Editing a minibinder against a DUF2513 domain-containing protein

The target, a DUF2513 domain-containing protein from Haematobacter missouriensis: MKERRCEAWTCCDSLALPPSLVSRLRWSETMKKDDECFRQLMFELEAGEDWVHYISLDEGDYASEKRYYHALMLADAGALEVSGKHSDHFRIRDQGYTLLAVMRDANAWGKVKAGAKAAGGYGARALLAAAEAYAVARVKQHLGLPLS

The starting binder, 92 residues long: VHAYAPPPSRKKNASGNYEITVYLADEDKNGRIADTREFKVTYDVKTKKATITEEGDPYSGGGYSSFKPSDKELRELAAKKAKRLIERNFLR

The site on the target comprises strand residues His53, Tyr54, Glu81, Ser83, His89 and Arg91, and loop residues Glu49, Asp50, Trp51, Val52, Gly84, Lys85 and Arg93. The binder meets it with strands, loops and a helix. All structures and binding effects here are computed rather than measured, and may be mistaken. Each trial is compared with the parent sequence, meaning the best design up to that point.

Trial 1 puts proline in place of Glu27, which lies in the binder's second strand and rests against the target's Trp51. How does this edit alter the predicted interaction?

Result: It is greatly diminished. No reliable pose emerges. Proline lacks both glutamate's reach and a backbone NH, so it may disturb the strand as well as the tryptophan contact.

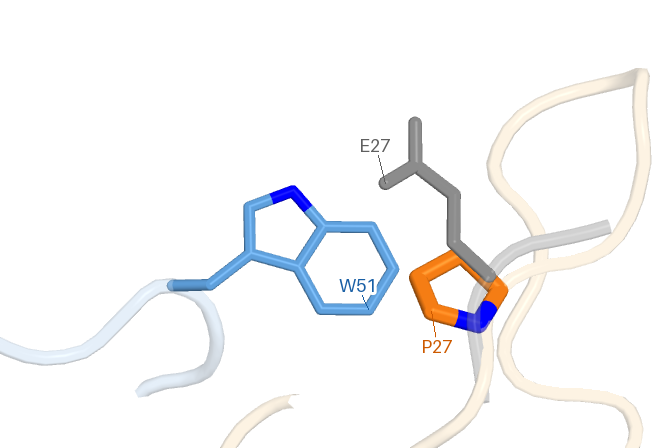
Proline in place of Glu27, overlaid on the parent's pose near Trp51, with the old side chain gray, the new one orange and target residues blue. Dashes in these pictures mark polar contacts in a single prediction; the text goes by what most predictions agree on, which may be fewer bonds.

Trial 2 tries aspartate in place of the same Glu27, beside the target's Trp51. Would this variant be expected to bind more weakly than the parent sequence, or more strongly?

Result: Much more weakly, according to the prediction. The binder again finds no dependable placement. Aspartate keeps the charge but is one methylene shorter, which suggests that length matters for lying against the tryptophan.

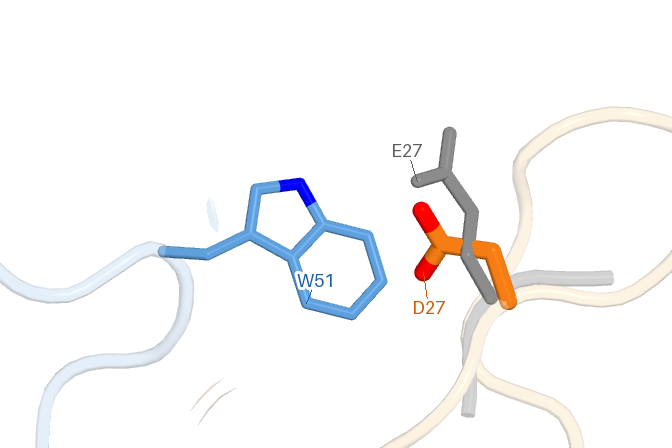
Aspartate in place of Glu27, overlaid on the parent's pose near Trp51.

Trial 3 sets arginine in place of Glu27, the binder residue leaning on Trp51. Does this strengthen predicted binding?

Result: No, predicted binding gets weaker. The pose is uncertain. Arginine has ample reach, so its reversed charge or bulkier tip may be the difficulty.

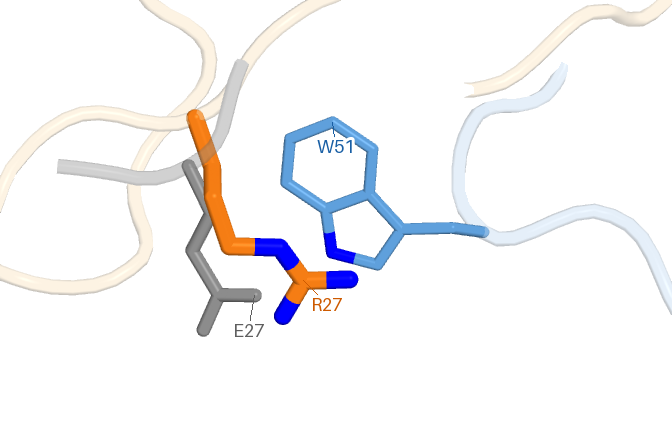
Arginine in place of Glu27, with the target's Trp51.

Trial 4 puts valine in place of Arg32, a binder loop residue that lies against the target's Glu81 and near the like charge of its Arg93. Does the variant retain less predicted affinity than the parent sequence?

Result: Yes, it is predicted to retain less. The complex cannot be modelled with confidence. A long, positive side chain beside Glu81 is probably worth more than relief from repulsion by Arg93.

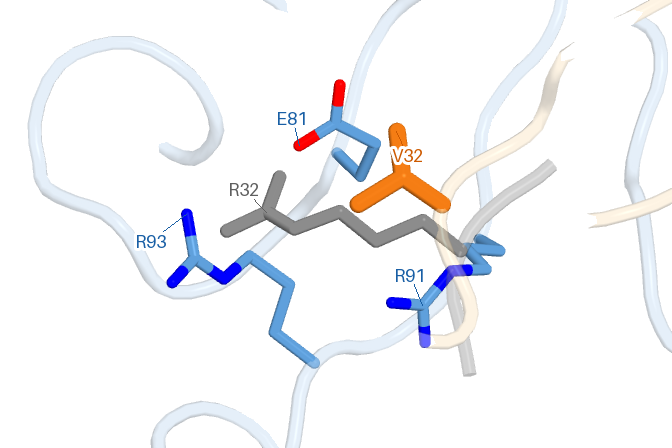
Valine in place of Arg32, with the target's Glu81, Arg91 and Arg93.

Trial 5 has leucine in place of His2, which sits in the binder's first strand and contacts the target's Trp51. Is the variant expected to keep, gain or lose binding?

Result: It is expected to lose a great deal. No trustworthy pose is found. Histidine's flat, polar ring may suit the tryptophan in a way that a branched aliphatic group does not.

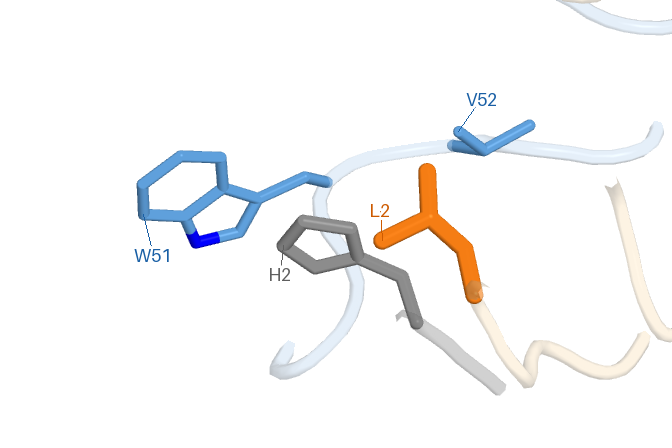
Leucine in place of His2, with the target's Trp51 and Val52.

Trial 6 places methionine at the binder's Ala5, a loop residue that only grazes the target's Asp50 and Tyr54. Does this cost anything in predicted binding?

Result: No cost; predicted binding holds about level, and the parent sequence stays. Methionine brushes the same two residues, while the binder's Tyr23 picks up contact with Tyr54. The added bulk seems to find little to grip.

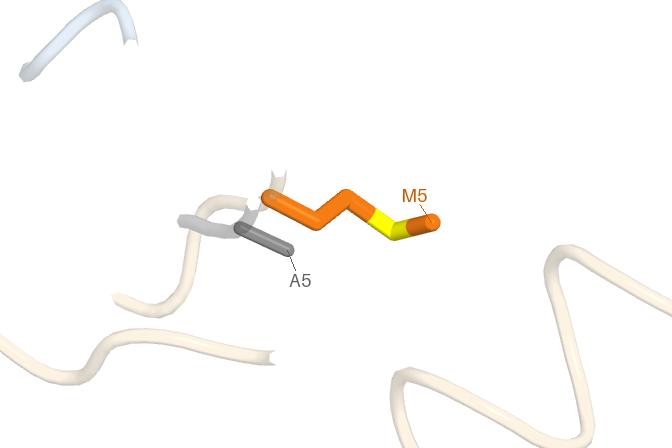
Methionine in place of Ala5, with no target residue close enough to draw.

Trial 7 puts leucine in place of Tyr23, a residue of the binder's second strand that presses on the target's His89. What happens to the modelled interaction?

Result: It is sharply diminished. The binder has no convincing pose. Leucine is hydrophobic, but probably cannot replace the broad face that an aromatic ring offers the histidine.

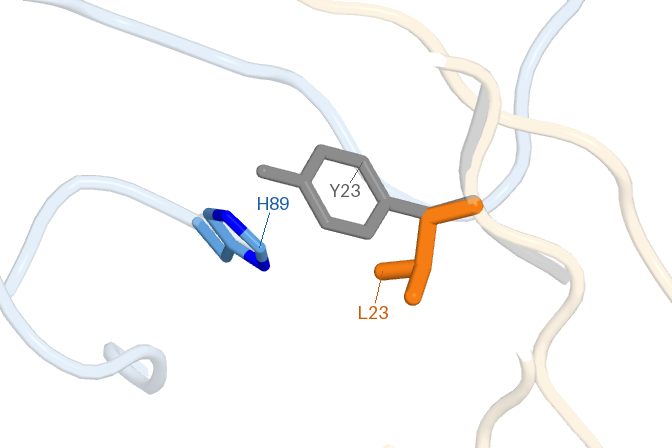
Leucine in place of Tyr23, overlaid on the parent's pose near His89.

Trial 8 tries threonine in place of Tyr23, the ring next to the target's His89. Is predicted binding weaker or stronger?

Result: Far weaker, in the prediction. The placement is again unreliable. Threonine suits strands and keeps a hydroxyl, yet it is likely too short to fill the ring's space.

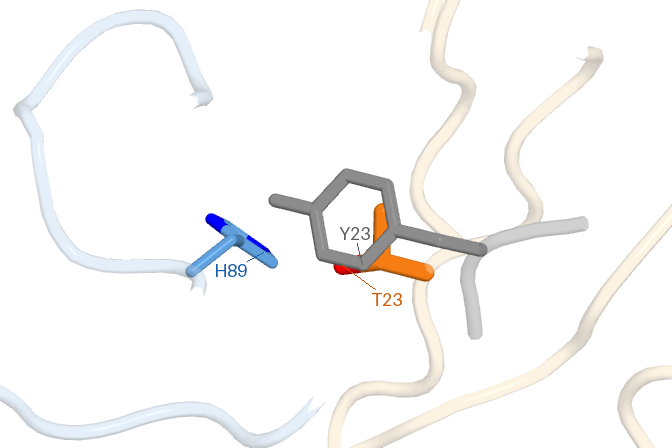
Threonine in place of Tyr23, with the target's His89.

Trial 9 sets phenylalanine in place of Tyr23, again opposite His89. Does this edit strengthen modelled binding?

Result: Yes, it strengthens modelled binding, and Phe23 enters the parent sequence. The new ring lies against both Tyr54 and His89 of the target. It keeps the aromatic face while shedding a hydroxyl that may be awkward to accommodate there.

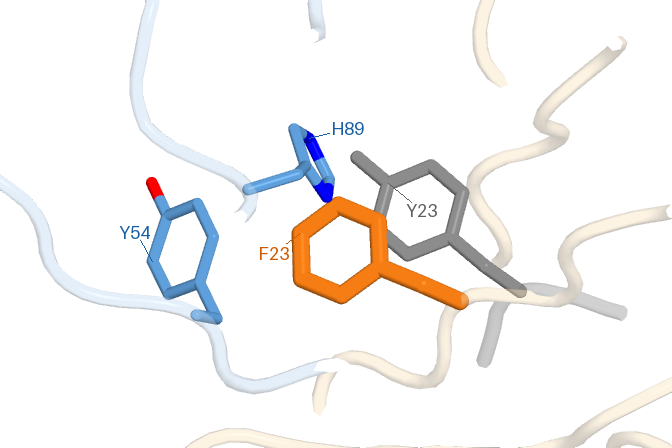
Phenylalanine in place of Tyr23, with the target's Tyr54 and His89.

Trial 10 puts proline in place of Ala3, in the binder's first strand, which makes only glancing contact with the target's Asp50. Is the variant predicted to retain less affinity?

Result: No, it is predicted to hold more, and Pro3 is carried forward. Contact with Asp50 stays marginal and does not explain the gain. Proline might stiffen the backbone between the binder's His2 and Tyr4, both of which engage the target.

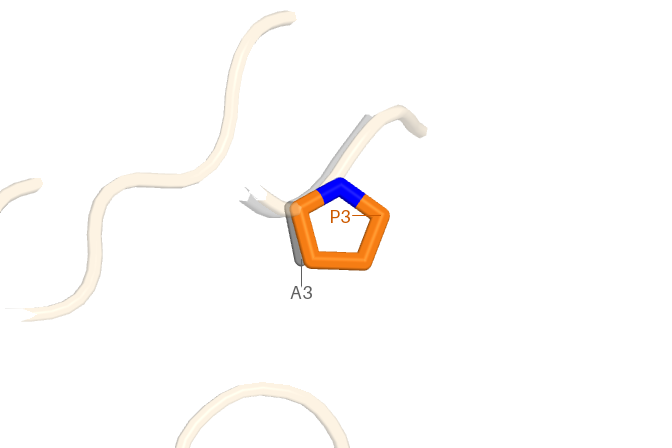
Proline in place of Ala3, with no target residue near enough to show.

Trial 11 restores tyrosine in place of Phe23, which contacts the target's Tyr54 and His89, now with Pro3 present. Should we expect binding to be kept, gained or lost?

Result: Some binding is expected to be lost, so Phe23 stays. Tyrosine touches the same two residues, so contacts alone cannot account for the difference. The hydroxyl may give up water on binding without finding a good partner.

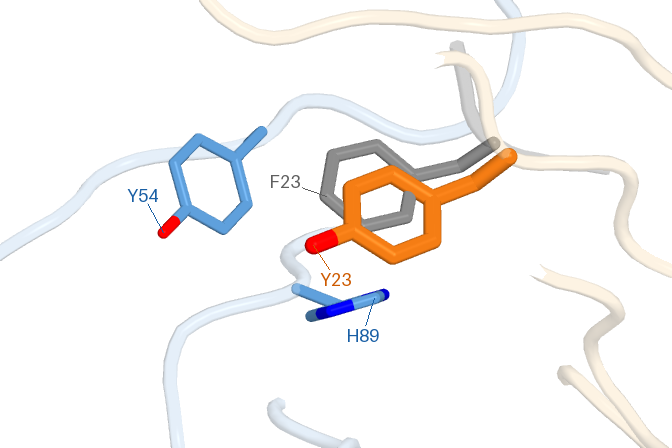
Tyrosine in place of Phe23, with the target's Tyr54 and His89.

Trial 12 has histidine in place of Asp26, a residue in the binder's second strand that just skims the target's Trp51. Is there a predicted cost in binding?

Result: No, predicted binding is about the same, and the parent sequence is unchanged. Histidine is equally peripheral to Trp51, which probably explains why exchanging an acid for a ring matters so little.

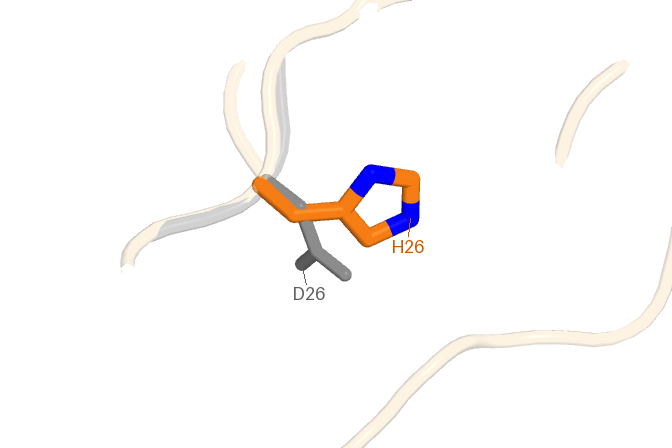
Histidine in place of Asp26, with no target residue close enough to draw.

Trial 13 puts arginine in place of Ile33. This binder loop residue nestles among the target's Trp51, Val52, Glu81, Ser83 and Arg91, and its backbone hydrogen-bonds to Glu81. How does the computed interaction change?

Result: It is greatly diminished. No credible pose remains. Although Glu81 offers an opposite charge, arginine probably fits poorly where a compact hydrophobic group sat, and it would bring positive charge close to Arg91.

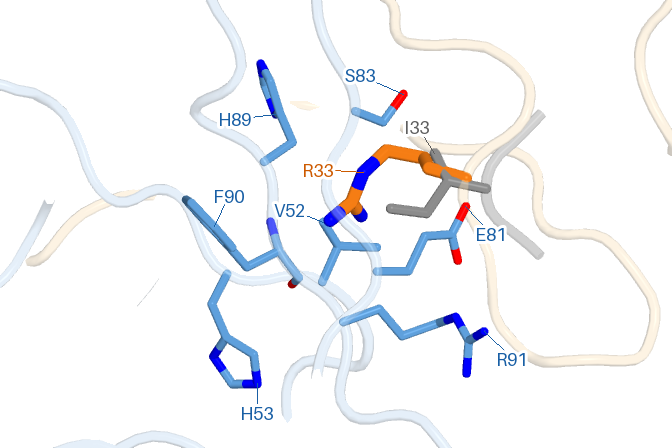
Arginine in place of Ile33, overlaid on the parent's pose among Val52, His53, Glu81, Ser83, His89, Phe90 and Arg91.

Trial 14 makes two edits: isoleucine in place of Thr36, in the binder's third strand, and lysine in place of Arg88, in its helix. Neither old residue holds a steady target contact in the parent sequence, although Arg88 pairs with the target's Glu49 in the starting design. Would this variant be predicted to bind more weakly or more strongly?

Result: More strongly, by prediction, and both edits join the parent sequence. Ile36 rests on the target's His89, while Lys88 has no lasting contact. Extra nonpolar surface against the histidine is a plausible reason, but neither edit is tested alone, so the credit cannot be assigned.

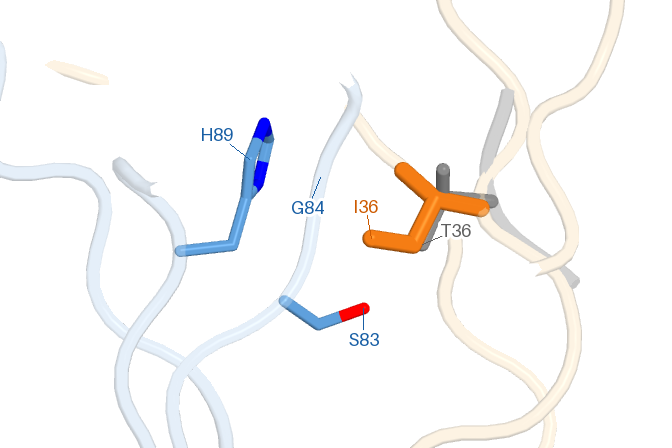
Isoleucine in place of Thr36, with the target's Ser83, Gly84 and His89.

Trial 15 sets glutamate in place of Ala5, the binder loop residue now just brushing the target's Asp50. Does this strengthen predicted binding?

Result: No, predicted binding gets much weaker. The binder shifts, leaving Glu5 grazing Tyr54 and bringing its Ala25 against the target's Trp51 and Val52. Since methionine is tolerated here, repulsion from Asp50 is a likelier cause than size.

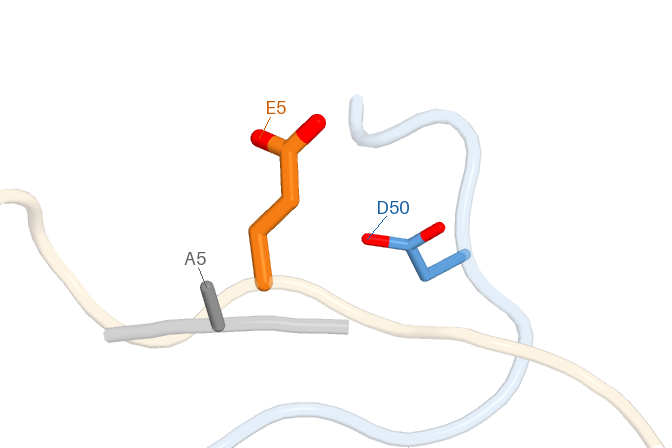
Glutamate in place of Ala5, with the parent binder overlaid on the variant's pose and the target's Asp50 drawn.

Trial 16 puts glutamine in place of Glu27, which still lies against the target's Trp51. Does the variant retain less computed affinity?

Result: Yes, its computed affinity is lower. Glutamine keeps the Trp51 contact and nearly the same shape. That points to a role for the negative charge, though the contacts reveal no partner for it.

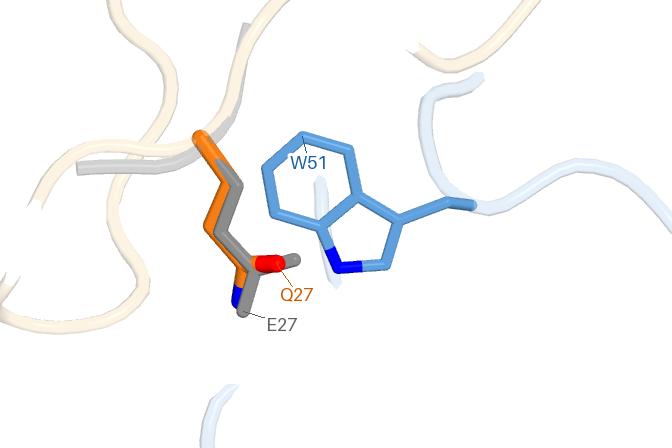
Glutamine in place of Glu27, with the target's Trp51.

Trial 17 tries lysine in place of Glu27, at that same contact with Trp51. Is binding expected to be kept, gained or lost?

Result: A loss is expected. Lysine also lies on Trp51, and the binder's Ile36 gains contact with the target's Ser83. Taken together, the edits at position 27 suggest that glutamate's length and charge both count, since neither the shorter acid nor a long neutral or positive side chain matches it.

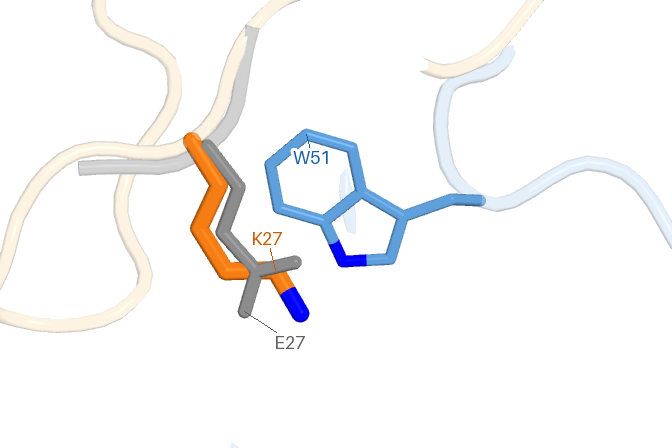
Lysine in place of Glu27, with the target's Trp51.

Trial 18 has isoleucine in place of Phe23, whose ring meets the target's Tyr54 and His89. Does this cost anything in modelled binding?

Result: Yes, much of the modelled binding is lost. Isoleucine scarcely reaches either residue. The binder also loses the contacts of Ile33 with Ser83, Ile36 with His89 and Tyr59 with Gly84. It gains Ala25 against Trp51 and a salt bridge from Lys88 to Glu49, which do not compensate. The ring appears to help seat the surrounding interface.

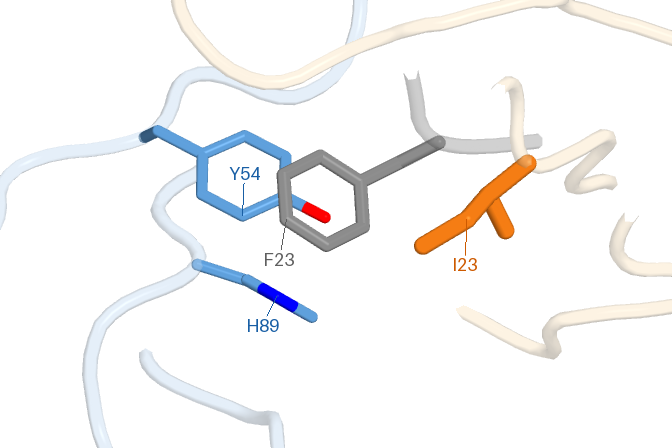
Isoleucine in place of Phe23, with the target's Tyr54 and His89.

The best design overall is the one from trial 14, carrying Pro3, Phe23, Ile36 and Lys88. It is predicted to bind far better than the start, with a confidently modelled interface.

Its sequence: VHPYAPPPSRKKNASGNYEITVFLADEDKNGRIADIREFKVTYDVKTKKATITEEGDPYSGGGYSSFKPSDKELRELAAKKAKRLIEKNFLR

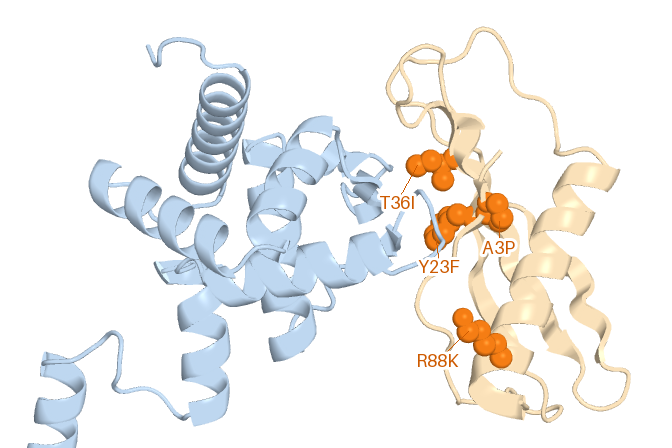
The whole final complex, with the target pale blue, the binder pale orange and the side chains that differ from the start as orange spheres.

For this target, the predictions favor close packing around Trp51, Tyr54 and His89. Binder position 23 needs an aromatic ring against Tyr54 and His89, with phenylalanine preferred to tyrosine. Trp51 is best served by His2 and Glu27, together with the compact, hydrophobic Ile33, which also reaches Val52, Glu81, Ser83 and Arg91. Arg32 is worth keeping beside the target's Glu81 despite nearby positive charges. Proline is favored at position 3, and Ile36 and Lys88 are supported as a pair.

Other contacts in the final model go untested. The binder's Tyr4 lies against Asp50, Val52 and His53 and hydrogen-bonds to His89, its Pro6 meets Tyr54, and its Tyr59 covers Gly84 and Lys85. Its Gly31 backbone bonds to Arg91, while its Lys81 and Arg84 form salt bridges with Asp50 and Glu49, respectively.

The predictions argue against nonaromatic residues at binder position 23, leucine at 2, valine at 32, arginine at 33, every tested replacement of Glu27, and glutamate at 5, near the target's Asp50. Methionine at 5 and histidine at 26 are tolerated but bring no predicted gain.